Nanobody design against a DUF5753 domain-containing protein from Amycolatopsis

Target sequence: MTIRSVSGFNLPEQLMIPAFAQLVWECRASYLPAFAAIGAALLPRRRAVLDRPSPARAVFVMGEEAVCRLERGQPDPEIAAAQLRALQDRAGAPHVSVVIHPRAAPALPFPAGRFVITTDIGGRHTAYEEAAPEPSGLLITSAPRRVQVYQDIFDRLCADSLDESGSQARIEEALRRRHRAVTTVPDTR

Starting nanobody, numbered sequentially along the chain: DVQLVESGGGVVQPGGSLRLSCVASGYTFGIYEMGWYRQAPGKEREKVAHIDDDGNTEYADSAKGRFTISRDESKNTVYLQMNSLRPEDTAAYYCRARVFVGGRYYWGQGTLVTVSS

The predicted pose of the binder on its target:
Amino acid sequence: MTIRSVSGFNLPEQLMIPAFAQLVWECRASYLPAFAAIGAALLPRRRAVLDRPSPARAVFVMGEEAVCRLERGQPDPEIAAAQLRALQDRAGAPHVSVVIHPRAAPALPFPAGRFVITTDIGGRHTAYEEAAPEPSGLLITSAPRRVQVYQDIFDRLCADSLDESGSQARIEEALRRRHRAVTTVPDTR
Amino acid sequence: DVQLVESGGGVVQPGGSLRLSCVASGYTFGIYEMGWYRQAPGKEREKVAHIDDDGNTEYADSAKGRFTISRDESKNTVYLQMNSLRPEDTAAYYCRARVFVGGRYYWGQGTLVTVSS
Repeated sequence: MTIRSVSGFNLPEQLMIPAFAQLVWECRASYLPAFAAIGAALLPRRRAVLDRPSPARAVFVMGEEAVCRLERGQPDPEIAAAQLRALQDRAGAPHVSVVIHPRAAPALPFPAGRFVITTDIGGRHTAYEEAAPEPSGLLITSAPRRVQVYQDIFDRLCADSLDESGSQARIEEALRRRHRAVTTVPDTR
Repeated sequence: DVQLVESGGGVVQPGGSLRLSCVASGYTFGIYEMGWYRQAPGKEREKVAHIDDDGNTEYADSAKGRFTISRDESKNTVYLQMNSLRPEDTAAYYCRARVFVGGRYYWGQGTLVTVSS
């Protein structure tokens, strides 16, 4: 099984630590309370696809702004540091690739929407996409023509992104800056 | 960013016909679906008709047999052919689109349809 994910302006849910995910879902509850409750209940299952004995191979494409927010200590300095460490650990795993689309990327705007493409052992592709705010905004398709649209978007975003080593280096730099901020006298807010 | 512009509204007698158009412009990774909604004064906005990128259509019960939705992919345009119009069809008609990976639905500003004898 393989996973190809584009996370929109957020982190991929599969890479969120529980404390970070809780804050995200608390924010969502103000406008999508049913989906926030469902998301919180499903987090252990979503994370398990990376940790089970035969884990999925996964590529996560995320916008650099999500890293920048953590680097700045958002939403909370301790949670941000823990989340950056978790991203670094995941990016080092042989079955996981984290790919960062830079803010200065010239060819394509990073999409506001999020989607996931799964590929089963038989090679069947399924695409999943959300559109807020409607409860029925989840799109699920295995139709080859629609799946190809999502695959083309994914491939174009990867080509417009840092490579895997560059993406790892960006996460390492964010963690170093976050760690430096924690070990010094508090700077201006 | 995606903009939707409706046109084709107007005043027509009962039994008459109108054809609404909605043109999508701006950057997109592709349009997944487009549809028409309407809102009469003092009422909630309701779905009228919907067409996806495979050409599958869906109609509200009040529209079946009288209204036809169609799409011109080459012009990023959706149409609503409204036949056998009734006074209860009087409303502002809004176009809605969902684009691939857009994160939200996009809405037009609306076009007014008035059916009066």

All structures and binding effects described here were predicted from computer models, not measured.

Trial 1. Valine 101 to tyrosine, in the nanobody's CDR3, was predicted to weaken binding greatly. Val101 had sat among the target's Pro111, Phe115, Tyr150 and Ile153, while its backbone hydrogen-bonded to target Gly113 and Glu129. The variant could not be placed reliably on the target. A tyrosine ring was probably too large for this hydrophobic pocket, especially with the backbone held in position.

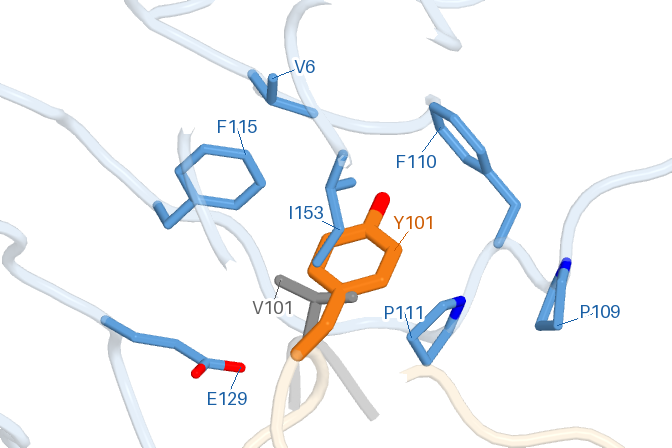
Valine 101 to tyrosine near target Pro111, Phe115 and Ile153, with the old side chain in gray, the new one in orange and target residues in blue. Throughout, dashed lines are the polar contacts of just the one model drawn; only those that persist from model to model count as bonds in the text.

Trial 2. Aspartate 52 to isoleucine and aspartate 53 to lysine were made together in CDR2, and predicted affinity was much lower. Both aspartates had formed salt bridges with target Arg146, and Asp53 had also held target Arg145 through a salt bridge and a backbone hydrogen bond. No dependable binding mode emerged. Removing negative charge and bringing a lysine toward the arginines was a likely cause, though the mutations' effects could not be separated.

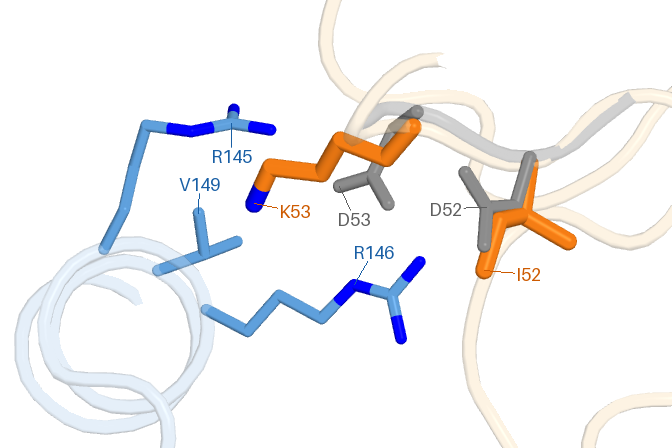
Aspartate 52 to isoleucine and aspartate 53 to lysine, overlaid on the parent pose beside target Arg145, Arg146 and Val149.

Trial 3. Combining phenylalanine 29 to valine in CDR1 with aspartate 53 to glutamine in CDR2 sharply lowered predicted affinity. Phe29 had rested against target Pro111 and Ile153, and the variant's position on the target was uncertain. Valine offered less reach and surface than the ring, while neutral glutamine could not replace the salt bridges of Asp53. Either loss, or both, could have been responsible.

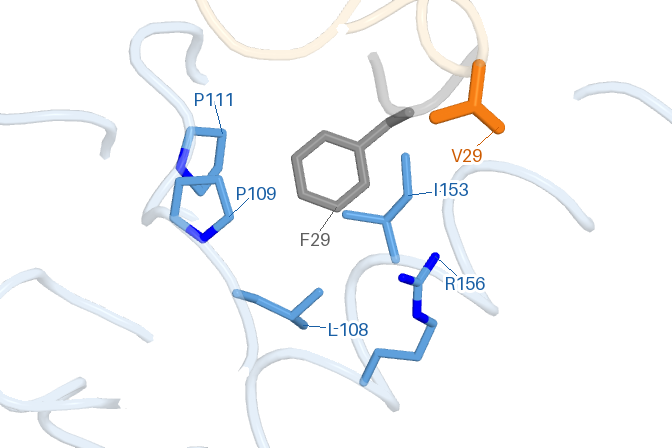
Phenylalanine 29 to valine, overlaid on the parent pose near target Pro109, Pro111 and Ile153.

Trial 4. With aspartate 53 to alanine in CDR2 and glycine 103 to asparagine in CDR3, predicted affinity was far lower. Alanine removed the charge facing target Arg145 and Arg146. Gly103 had only brushed target Ala112, Gly113, Ala131 and Ala132, but a side chain there might have crowded them or restricted the loop's shape. The model gave no trustworthy complex, and neither mutation could be singled out.

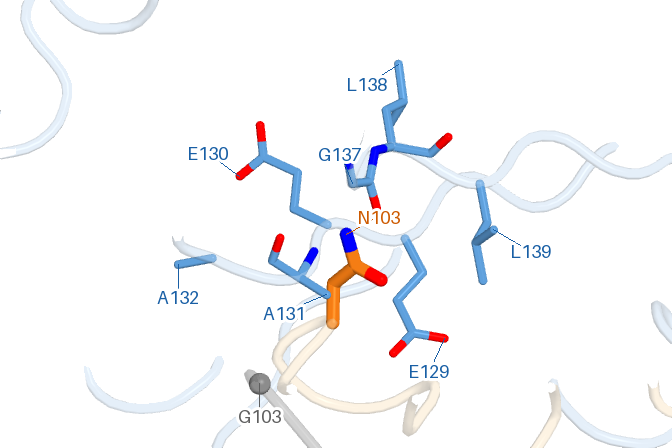
Glycine 103 to asparagine, overlaid on the parent pose near target Glu129, Ala131 and Ala132.

Trial 5. Phenylalanine 29 to isoleucine, alone in CDR1, was predicted to weaken binding substantially. The ring's packing against target Pro111 and Ile153 gave way to an arrangement too uncertain to interpret. Since isoleucine is also hydrophobic, the result suggested that the size or flat shape of phenylalanine mattered here.

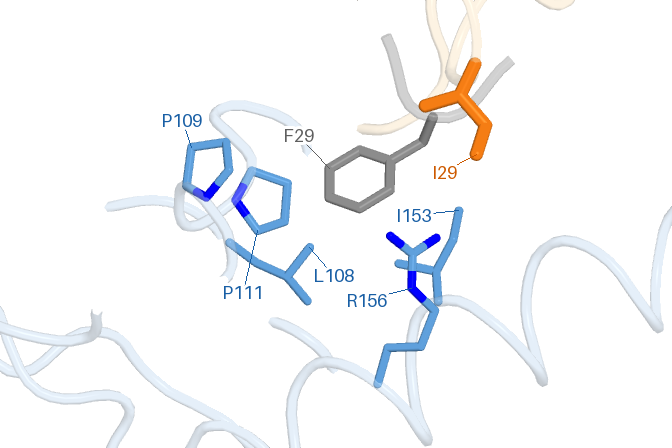
Phenylalanine 29 to isoleucine, overlaid on the parent pose near target Pro111, Ile153 and Arg156.

Trial 6. Changing phenylalanine 29 to aspartate left predicted affinity far below that of the parent sequence. The variant had no well-defined placement. A short, charged side chain is costly to shield from water, and probably made a poor partner for the nonpolar surface of target Pro111 and Ile153.

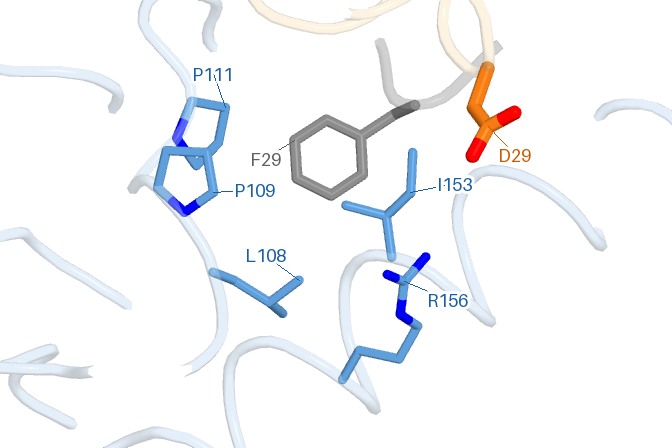
Phenylalanine 29 to aspartate, overlaid on the parent pose near target Pro111, Ile153 and Arg156.

Trial 7. Phenylalanine 29 to leucine in CDR1, paired with arginine 98 to lysine in CDR3, was predicted to weaken binding severely. Arg98 had hydrogen-bonded to the backbone of target Glu129 and Gly137 and lain against target Ala131 and Leu139. Lysine kept the charge but lacked the broad guanidinium group that can bridge separate backbone oxygens, while leucine removed the ring beside target Pro111 and Ile153. The modelled complex was unreliable, and the damage could have come from either position.

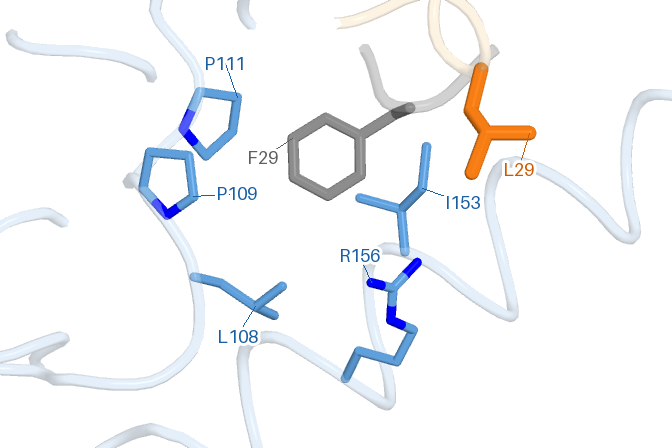
Phenylalanine 29 to leucine, overlaid on the parent pose near target Pro109, Pro111 and Ile153.

Trial 8. Tyrosine 32 to leucine in CDR1 was combined with arginine 104 to glutamine in CDR3, and predicted affinity was higher. Leu32 kept the tyrosine's packing against target Leu139 and Arg146 but gave up its hydrogen bond to Arg146. Arg104 had grazed target Ala132, and Gln104 made similarly light contact with Ala131 and Ala132. Elsewhere, the nanobody's Val101 gained packing against target Gly113, and its Tyr105 against target Gly137. CDR3 may have settled more closely, but neither mutation could be credited alone. This variant became the parent sequence.

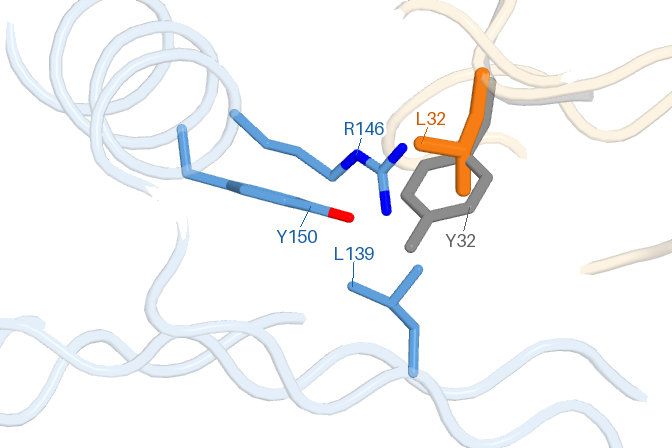
Tyrosine 32 to leucine beside target Leu139, Arg146 and Tyr150.

Trial 9. The CDR3 mutations valine 101 to isoleucine and glycine 103 to aspartate together gave a much lower predicted affinity. In the new parent sequence, Val101 nestled against target Pro111, Gly113, Phe115 and Ile153, and Gly103 shared a backbone hydrogen bond with target Ala132. No convincing pose was found for the variant. Added bulk at either position might have displaced this closely fitted loop, and the aspartate also brought negative charge toward a region containing target glutamates.

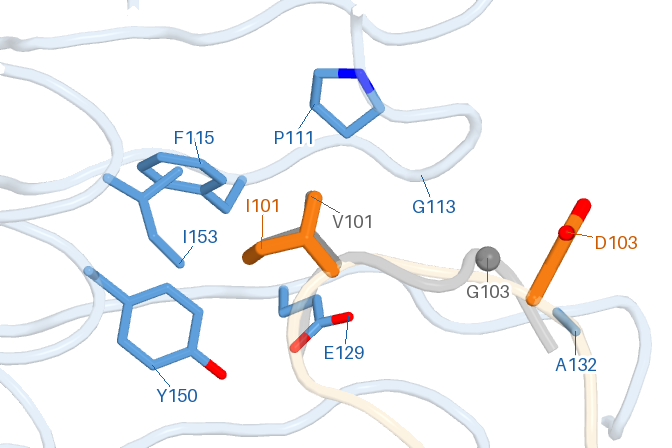
Valine 101 to isoleucine and glycine 103 to aspartate near target Pro111, Phe115, Glu129 and Ala132.

Trial 10. Valine 101 to asparagine was predicted to weaken binding markedly. The modelled placement was doubtful, so no new contacts could be assigned. Although close to valine in size, asparagine would have put a polar amide among target Pro111, Phe115 and Ile153, whose side chains offered it no hydrogen-bonding partners.

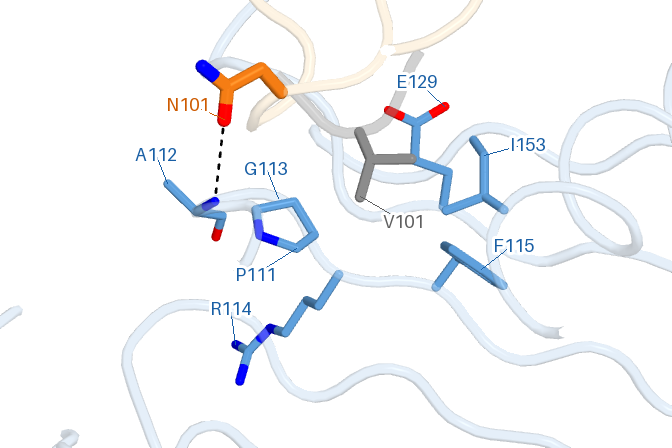
Valine 101 to asparagine near target Pro111, Gly113, Phe115 and Ile153.

Trial 11. Valine 101 to isoleucine, this time by itself, lowered predicted affinity drastically. The snug fit of Val101 against target Pro111, Phe115 and Ile153 was replaced by an unresolved binding mode. Isoleucine is just one carbon larger and equally branched, so the pocket apparently had very little spare room. This mutation was enough to account for the result of trial 9, leaving the effect of aspartate at 103 unknown.

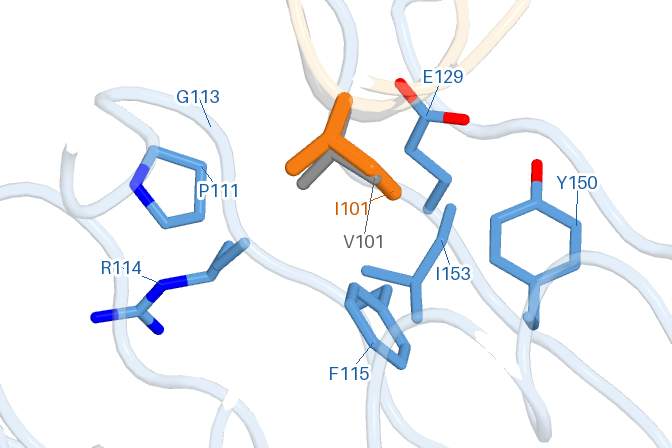
Valine 101 to isoleucine near target Pro111, Phe115, Tyr150 and Ile153.

Trial 12. For aspartate 53 to isoleucine in CDR2, predicted affinity was far lower. The salt bridge to target Arg146 became simple packing, and the nanobody shifted. Its Leu32 lost contact with target Leu139, Asp54 lost its salt bridge to target Arg145, and Arg98 lost its hydrogen bond to the backbone of target Glu129. A new hydrogen bond from the nanobody's Gly102 backbone to Glu129 did not compensate. The charge at 53 thus appeared to help position the whole interface, consistent with the earlier variants that lacked it.

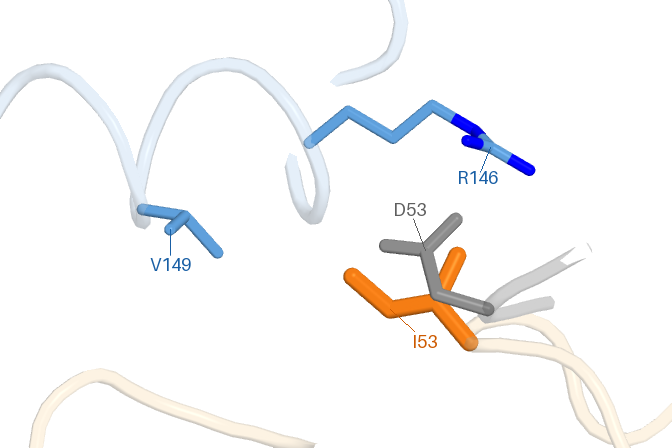
Aspartate 53 to isoleucine beside target Arg146 and Val149.

Trial 13. Leucine 32 to isoleucine, in CDR1, was predicted to weaken binding considerably. Leu32 had packed against target Leu139 and Arg146, whereas its isomer yielded no credible complex. With size and hydrophobicity nearly unchanged, shape was the likely cause: isoleucine branches next to the backbone, while leucine and the original tyrosine both branch farther out.

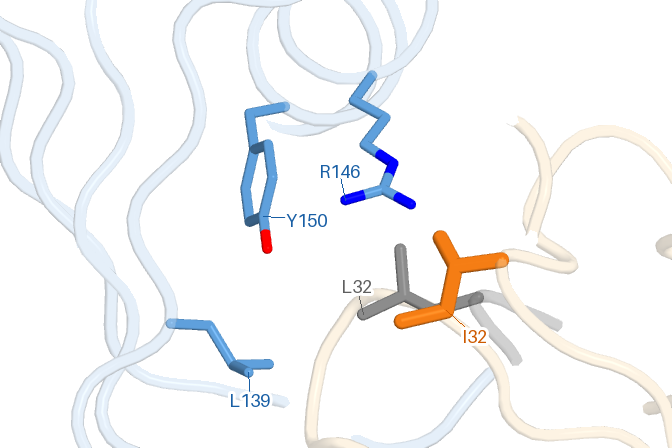
Leucine 32 to isoleucine beside target Leu139, Arg146 and Tyr150.

Trial 14. Phenylalanine 100 to tyrosine, in CDR3, was predicted to strengthen binding. Phe100 had packed against target Arg146, Val149 and Tyr150, and Tyr100 retained the contacts with Val149 and Tyr150. Elsewhere, the nanobody's Arg96 regained a salt bridge to target Glu134 that had been present in the starting design. No hydrogen bond appeared for the added hydroxyl, so the local contacts did not explain the gain. The mutation was carried into the parent sequence.

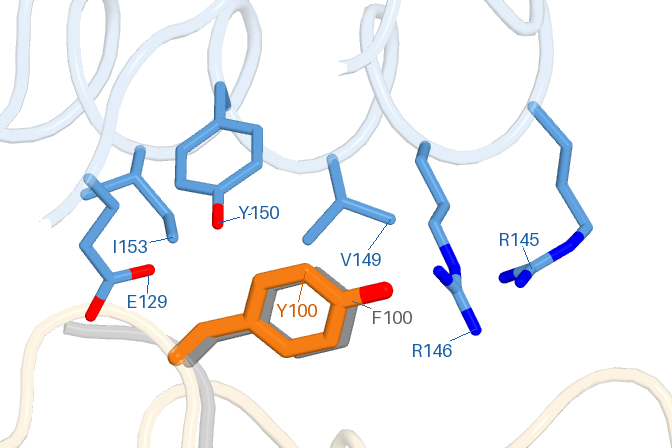
Phenylalanine 100 to tyrosine near target Arg146, Val149 and Tyr150.

Trial 15. Phenylalanine 29 to aspartate, now in the updated parent sequence, gave a much lower predicted affinity. Phe29 had packed against target Pro111, Ile153 and Arg156, but Asp29 reached only Ile153 and formed no salt bridge with Arg156. In CDR3, Arg96 lost its salt bridge to target Glu134, Arg98 lost its hydrogen bond to target Gly137, and Val101 exchanged target Ile153 for Tyr150. The ring therefore seemed to steady the neighboring loop as well as cover its own patch.

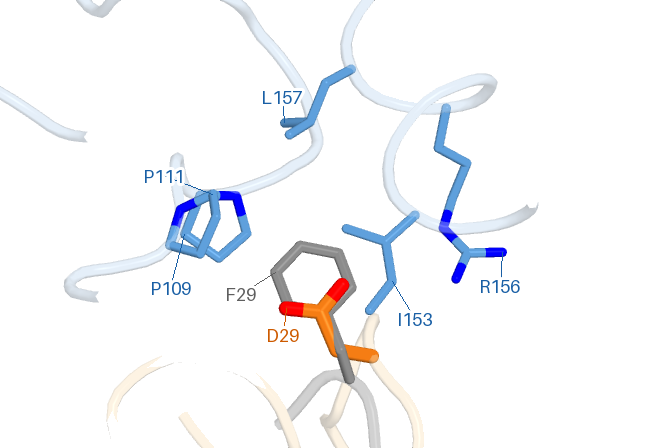
Phenylalanine 29 to aspartate near target Pro111, Ile153 and Arg156.

The best design came from trial 14 and carried tyrosine 32 to leucine, phenylalanine 100 to tyrosine and arginine 104 to glutamine. Its interface was modelled with confidence, and its predicted affinity was much higher than that of the starting nanobody.

Final sequence: DVQLVESGGGVVQPGGSLRLSCVASGYTFGILEMGWYRQAPGKEREKVAHIDDDGNTEYADSAKGRFTISRDESKNTVYLQMNSLRPEDTAAYYCRARVYVGGQYYWGQGTLVTVSS

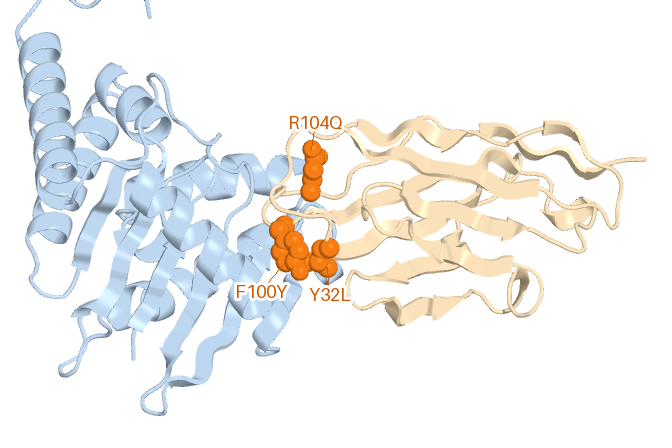
The whole final complex, with the target in pale blue, the nanobody in pale orange and side chains that differ from the start as orange spheres.

The predictions favored closely matched hydrophobic shapes around target Pro111, Phe115 and Ile153: valine at nanobody position 101 and a phenylalanine ring at 29. They also favored an aromatic residue at 100, preferably tyrosine, against target Val149 and Tyr150, and leucine at 32 against target Leu139 and Arg146, although leucine's gain came jointly with Gln104.

Target Arg145 and Arg146 were met by the nanobody's Asp52, Asp53 and Asp54, with the clearest evidence for negative charge at 53. In CDR3, the best design kept Arg96 paired with target Glu134, Arg98 and Gly103 hydrogen-bonded to the target backbone, and Tyr105 against target Ala131, Glu134 and Gly137, though none was tested alone. The predictions argued against larger or polar residues at 101, smaller aliphatic or charged residues at 29, isoleucine at 32, and any loss of the negative charge at 53.